# Substitutions in a nanobody directed at a DUF2783 domain-containing protein

Target, a DUF2783 domain-containing protein from Pseudomonadota: MHLDTRLRLPDPDAFYEALIDMHRDLPDSESQLVNAKLVLLLANQIGDLDVLREAMALARSGAAVLEGAPGAPALQ

Starting nanobody (VHH): QVQLVESGGGLVQPRGSLRLSCAASGFVSGIAIMSWYRQAPGKEREMVSTIWIKSGPTNYSDSVKGRFTISRDNAKNTVYLHMNSLKPEDTAVYYCNAFDLQNDPWGQGTQVTVSS

This is the structural model for those sequences.
């Protein structure tokens, strides 16, 4: 199966609002944990590793990769 | 189906150190993330640290970054919280949590008290 990148959300504004509300009043470290949990829940709903790998590759494209040794500030 | 048991809490002086343990038992193969939370009297429970069990990445709240280290021993199904440079503000009940897709179990907690 291949990732479908066409818009499939029937109400994207409602989804974006719910996503923002999910993070309301969370410090950054808790927001990162909540995002990790959401990704795992959604990935399980999709249940197709080929699609998920394509999504991961697309999400990673254009990301700034940390330069140099691990002595730089933490990744979070 | 998954049980979590914390240990290692106690009374410690400021700038002291403690190591907390969280032993997981039961059906542990599905656990993806383990976390330490804490709750001080009169405060909301807050996340302290997380670890991805299989791949290893860790994260910390700003309040403990640089002082606390989370680690794992997958052979023992145990996660540790190494706490250094303890402050009175770290006084709380520390809880272990595990996340898998079906369950979100919590331990009973272990008390850490840093004398003022």

The site was a helical surface of the target, comprising Asp28, Ser29, Glu30, Gln32, Leu33, Ala36, Lys37, Leu40, Leu41 and Asn44. Numbering is sequential along each chain and follows no antibody scheme. All structures and effects on binding were computed, not measured. Each mutant was made from the incumbent, the best nanobody so far.

(1) Thr58Ser, in CDR2, left the ranking about the same, and the starting design remained the incumbent. Neither side chain made consistent contact with the target, which may explain the tolerance, although binder Thr50 lost its packing against target Leu33.

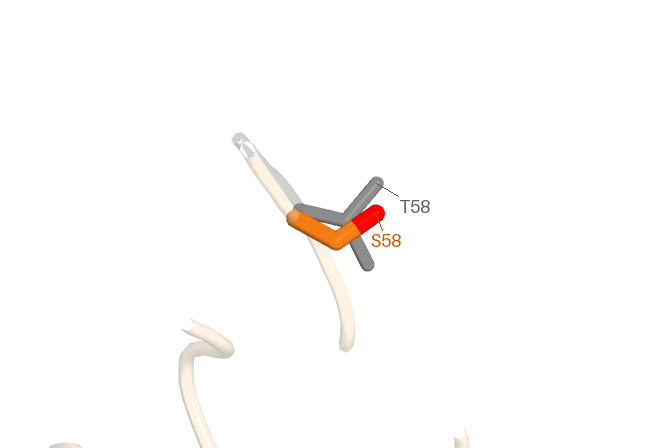
Thr58Ser, with the old side chain gray and the new one orange; target residues, blue elsewhere, are too distant to be drawn. Here and below, any dashes link polar atoms that lie close in one sampled model; some don't hold up in repeat predictions, and the text doesn't count them.

(2) Asn59Lys/Asp104Ile ranked worse and was dropped. In CDR2, Asn59 had hydrogen-bonded to target Gln32, while Asp104 in CDR3 had only grazed target Lys37. The mutant could not be placed reliably, so its contacts were unknown and neither substitution could be singled out.

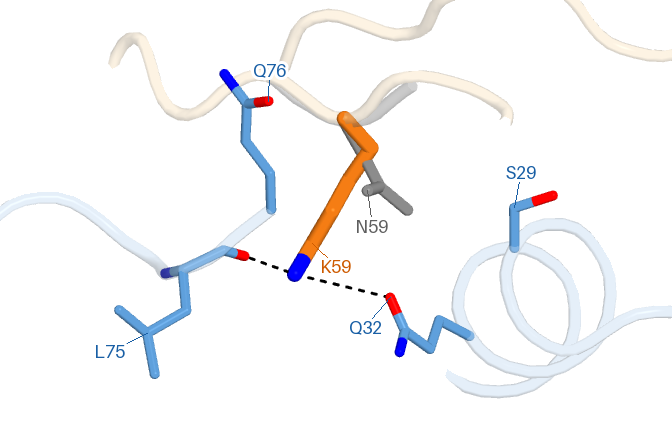
Asn59Lys with target Ser29, Gln32, Leu75 and Gln76.

(3) With Ile33Val/Thr58Ile, predicted affinity fell, and the incumbent stood. Binder Ile33, in CDR1, had lain against target Leu33 and Leu40, but the shorter valine reached only the former. Position 58 still made no lasting contact. Binder Tyr37 and Met47 gained packing, but the hydrogen bonds from the Met47 backbone to target Glu30 and from binder Asn59 to target Gln32 disappeared. Poorer coverage of Leu40 may have contributed.

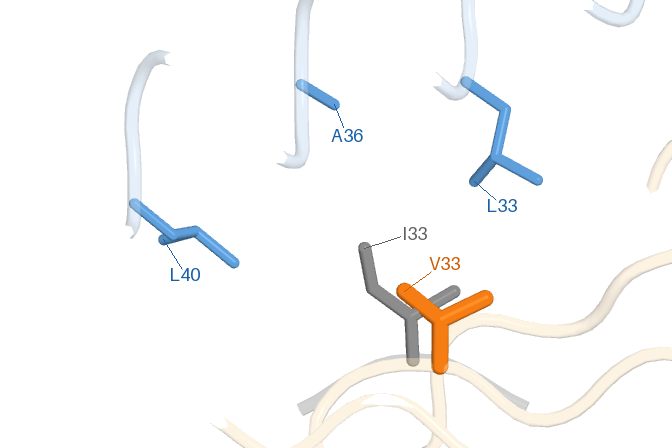
Ile33Val with target Leu33, Ala36 and Leu40.

(4) Thr50Asn/Thr58Ser ranked level with the incumbent and was not retained. Asparagine at CDR2 position 50 rested on target Leu33 as threonine had, and Ser58 stayed off the target. The hydrogen bonds to target Glu30 and Gln32 were again lost, suggesting that neither was essential.

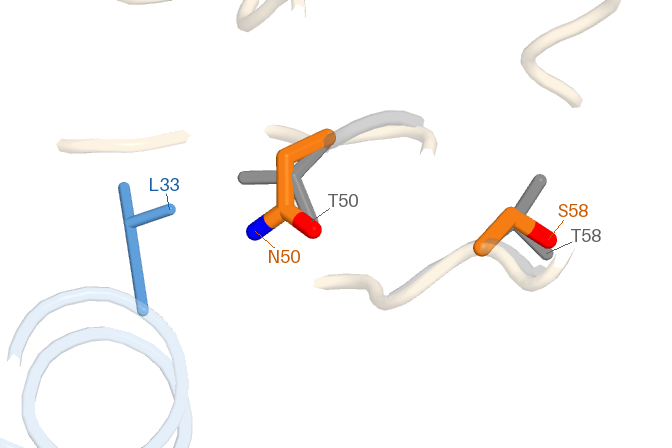
Thr50Asn/Thr58Ser with target Leu33.

(5) The modelled interface deteriorated sharply with Ile33Tyr/Asp104Leu, which was discarded. No dependable binding geometry emerged. Tyrosine may have been too bulky for the place isoleucine held against target Leu33 and Leu40, but its effect could not be separated from removal of the negative charge near target Lys37.

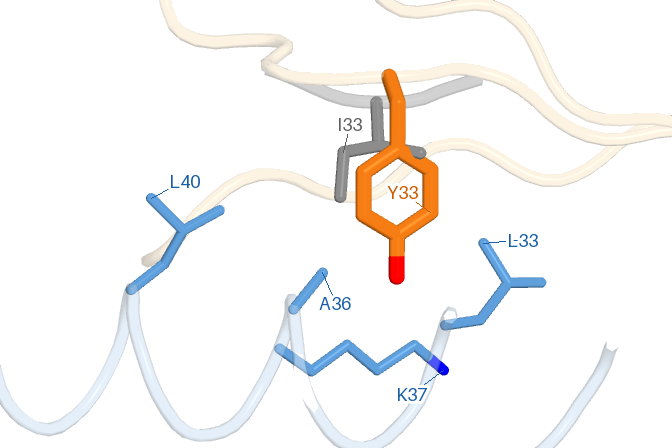
Ile33Tyr with target Leu33, Ala36, Lys37 and Leu40.

(6) Thr50Phe raised predicted affinity and became the incumbent. Threonine had met only target Leu33, whereas the phenyl ring covered Gln32 as well. Binder Ile33 also gained contact with target Ala36. The larger nonpolar side chain probably buried more of the helix, outweighing the loss of the backbone hydrogen bond from binder Met47 to target Glu30.

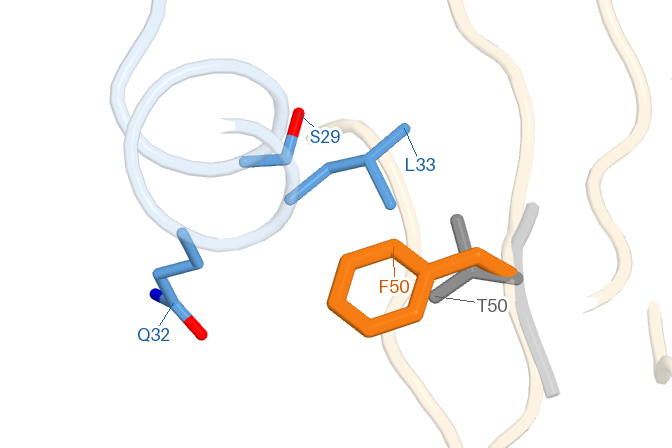
Thr50Phe with target Ser29, Gln32 and Leu33.

(7) Phe99Ile, in CDR3, lowered predicted affinity and was rejected. The ring had spanned target Lys37, Leu40 and Leu41; isoleucine kept Lys37 and reached target Leu33 but gave up the other leucines. Packing was also lost between binder Leu101 and target Leu41, and between binder Ile33 and target Ala36. Hydrophobicity alone appeared insufficient without the breadth of a ring.

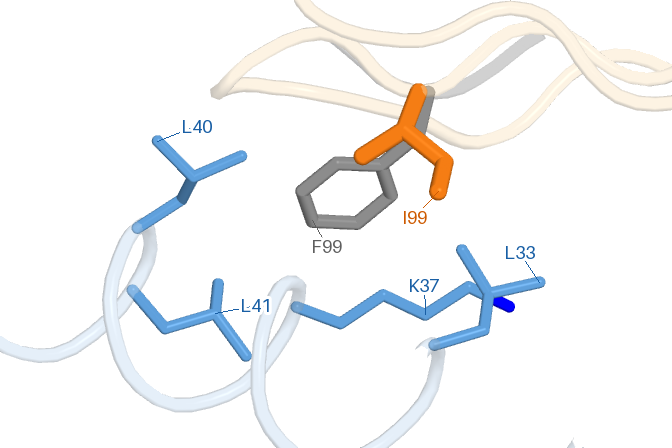
Phe99Ile with target Leu33, Lys37, Leu40 and Leu41.

(8) Phe99Trp made no appreciable difference to the ranking, so phenylalanine stayed. The indole covered the same target residues, Lys37, Leu40 and Leu41, suggesting room for either aromatic group. Binder Asn59 gained packing against target Gln32, while binder Tyr37 lost it against target Leu33.

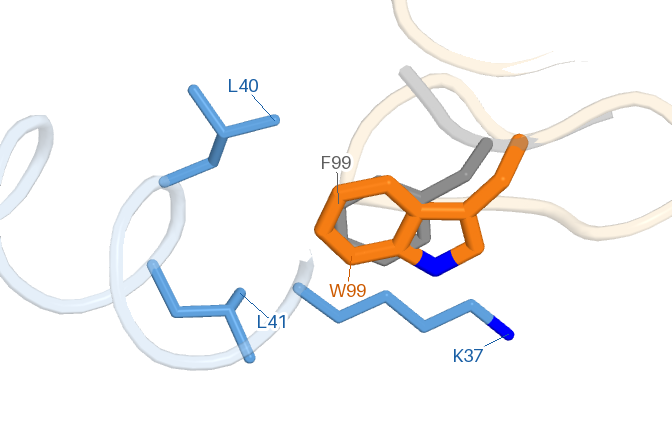
Phe99Trp with target Lys37, Leu40 and Leu41.

(9) Ala32Tyr/Phe50Asn ranked worse and was set aside. In CDR1, tyrosine turned alanine's marginal contact with target Leu40 into packing, but Asn50 held only target Leu33, giving up Gln32. Binder Ile33 lost target Ala36, although hydrogen bonds formed to target Glu30 and the Ser29 backbone. Removal of the ring was a plausible cause, but a cost from Tyr32 could not be excluded.

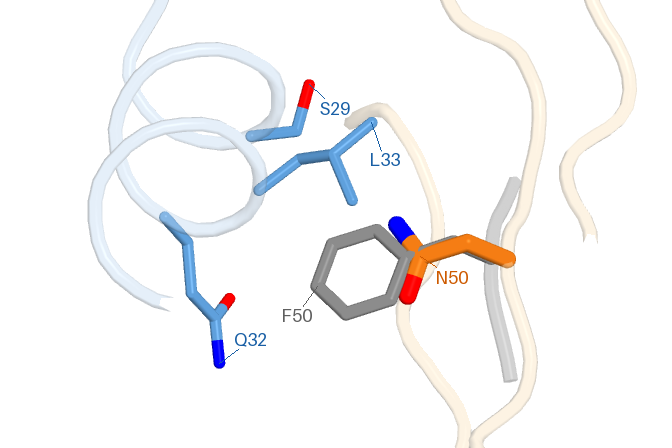
Phe50Asn with target Ser29, Gln32 and Leu33.

(10) The modelled interface improved with Trp52Glu, in CDR2, and the substitution was carried forward. Tryptophan had lain across target Ala36 and Leu40, whereas glutamate merely brushed Ala36. Binder Ile33 now reached target Lys37 too. Removing bulk may have let CDR1 settle more closely, but the contacts did not fully explain the gain.

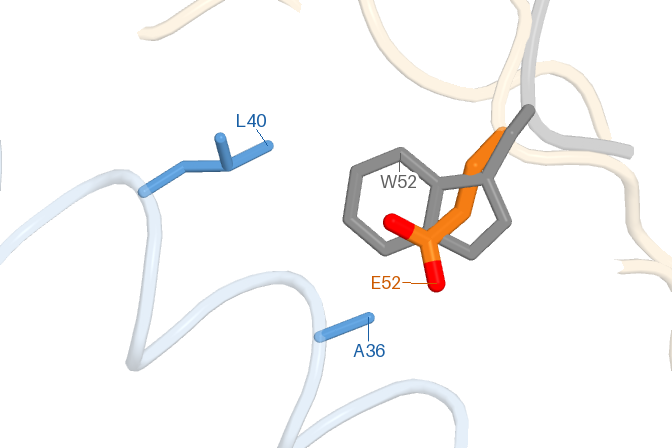
Trp52Glu with target Ala36 and Leu40.

(11) Predicted affinity fell steeply with Phe99Val/Leu101Ile, leaving the incumbent in place. Both original CDR3 side chains had covered target Leu40 and Leu41. Val99 retained only target Lys37, and Ile101 only target Asn44. Binder Ala32 picked up Leu40, while binder Ile33 lost Lys37. The β-branched replacements seemed to lack the reach or shape to cover the leucine patch.

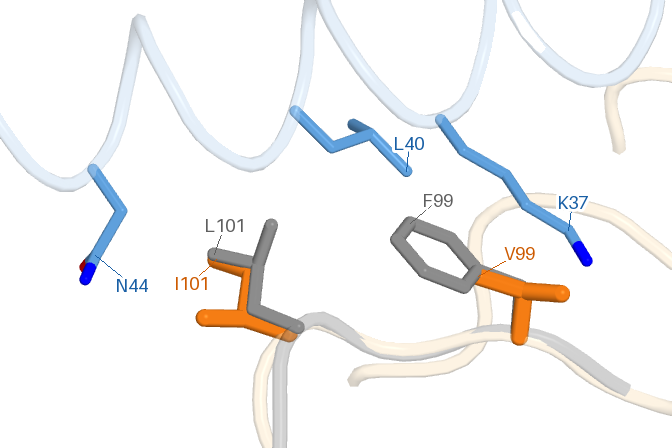
Phe99Val/Leu101Ile with target Lys37, Leu40 and Asn44, the old binder superimposed on the new pose.

(12) Glu52Leu ranked worse, and glutamate was kept. The glancing contact with target Ala36 gave way to no persistent contact at all. As glutamate had outranked both tryptophan and leucine, this peripheral position may favor a polar or acidic group, although no specific interaction accounted for that.

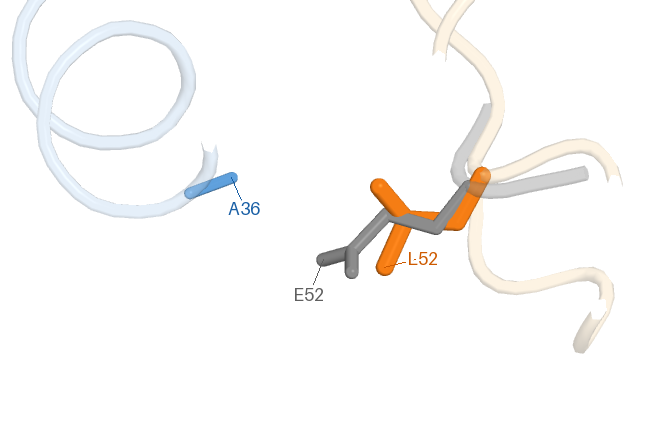
Glu52Leu with target Ala36.

(13) Asp104Glu left predicted affinity essentially unchanged and was not adopted. Aspartate had scarcely reached target Lys37, and the longer glutamate formed a salt bridge with it. The cost of desolvating and ordering the charged side chains may have cancelled their attraction.

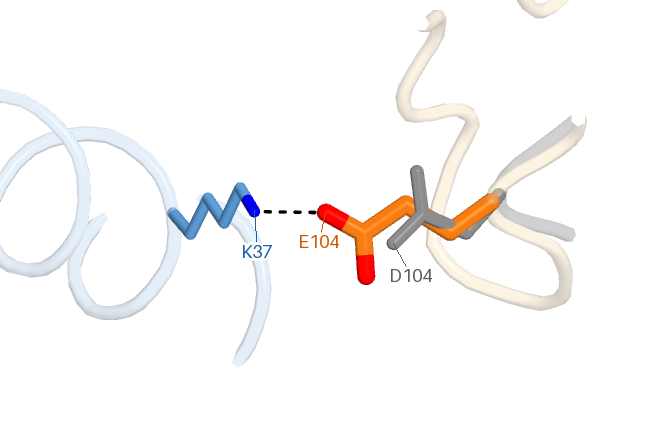
Asp104Glu with target Lys37.

(14) Ile33Asp/Phe99Asp ranked far worse and was discarded. Together, the original side chains had covered target Leu33, Ala36, Lys37, Leu40 and Leu41; the mutant's placement was too uncertain to assign contacts. Burying short carboxylates on this largely nonpolar surface would probably be costly, even beside a lysine.

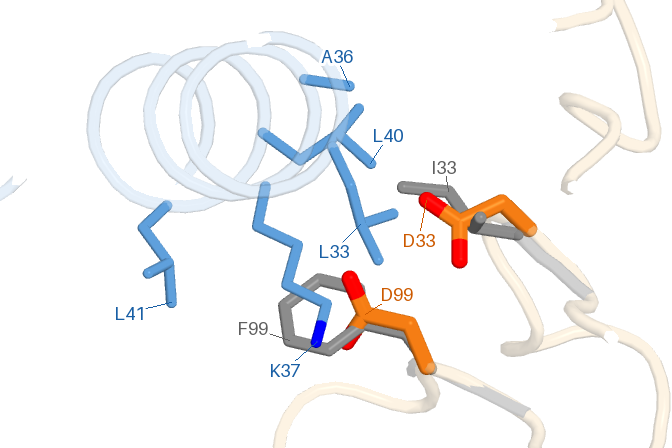
Ile33Asp/Phe99Asp superimposed on the earlier design's pose, with target Leu33, Ala36, Lys37, Leu40 and Leu41.

(15) Phe99Arg caused a large fall in predicted affinity and was rejected. The model gave no trustworthy arrangement of the complex. Arginine presumably replaced the ring poorly against target Leu40 and Leu41, and would have brought a positive charge close to target Lys37.

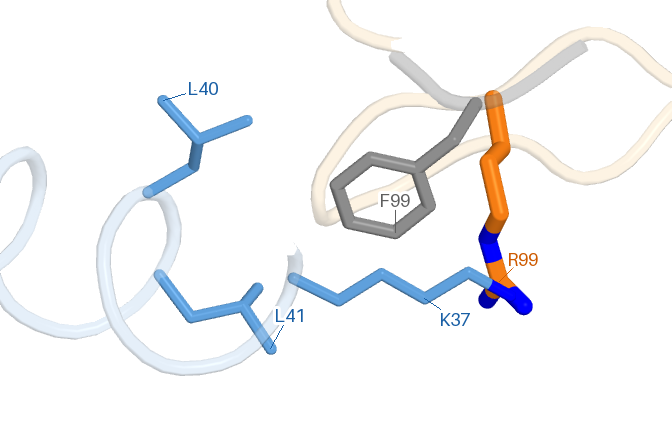
Phe99Arg superimposed on the earlier design's pose, with target Lys37, Leu40 and Leu41.

(16) With Ile33Leu/Phe50Thr, the modelled interface deteriorated, and the incumbent was retained. The new CDR1 leucine held target Ala36, Lys37 and Leu40 but lost target Leu33, and Thr50 met target Leu33 without reaching Gln32. A new hydrogen bond from binder Asn59 to the target Ser29 backbone did not compensate. The result agreed with the earlier advantage of Phe50, leaving the leucine's own effect unresolved.

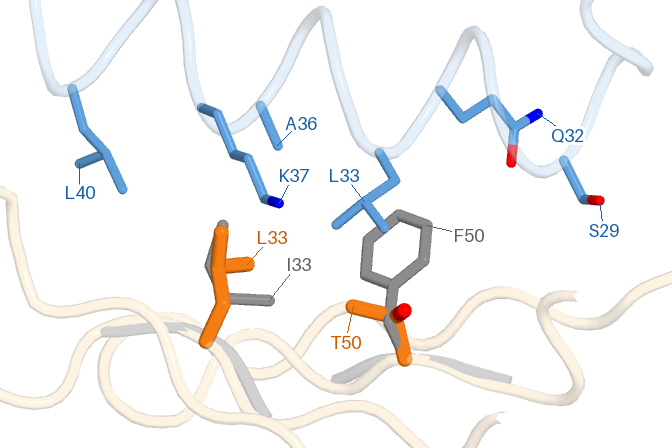
Ile33Leu/Phe50Thr with target Ser29, Gln32, Leu33, Ala36, Lys37 and Leu40.

(17) Predicted affinity rose with Phe99Trp/Leu101Phe, which became the incumbent. Both positions kept their partners: target Lys37, Leu40 and Leu41 for Trp99, and target Leu40, Leu41 and Asn44 for Phe101. Binder Met47 gained contact with target Leu33, while binder Asp62 approached the like-charged target Asp28. Because Phe99Trp alone had been neutral in an earlier incumbent, the gain probably came from Phe101 or from the pair, whose larger rings may have covered the patch more fully.

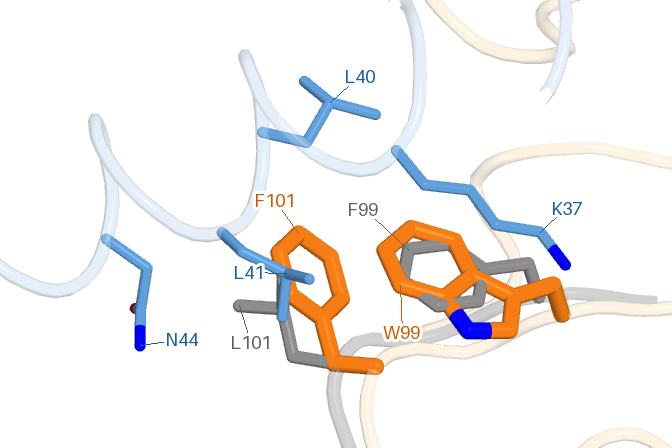
Phe99Trp/Leu101Phe with target Lys37, Leu40, Leu41 and Asn44.

The best design carried Thr50Phe/Trp52Glu/Phe99Trp/Leu101Phe. It ranked far better than the starting nanobody, and its interface was predicted with confidence.

Final sequence: QVQLVESGGGLVQPRGSLRLSCAASGFVSGIAIMSWYRQAPGKEREMVSFIEIKSGPTNYSDSVKGRFTISRDNAKNTVYLHMNSLKPEDTAVYYCNAWDFQNDPWGQGTQVTVSS

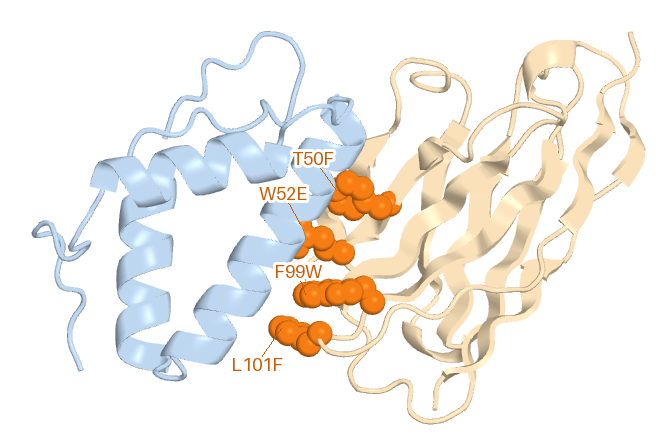
The final complex, with the target pale blue, the binder pale orange and the side chains that differ from the start as orange spheres.

Overall, the predictions favored broad nonpolar coverage of target Leu33, Ala36, Leu40 and Leu41. In the binder, this meant phenylalanine at position 50, phenylalanine or tryptophan at 99, and phenylalanine at 101 alongside Trp99. Isoleucine was best retained at binder position 33, although its replacements were tested only in pairs, and glutamate was preferred at the peripheral position 52. Framework Tyr37 and Met47 completed the interface around target Glu30, and binder Asn59 hydrogen-bonded to target Gln32.

The predictions disfavored charged or smaller aliphatic side chains at binder position 99, hydrophobic ones at 52, and small polar ones in place of Phe50. Added hydrogen bonds or a salt bridge to target Lys37 did not suffice to raise predicted affinity, so the fit of nonpolar side chains along the helix appeared the better guide.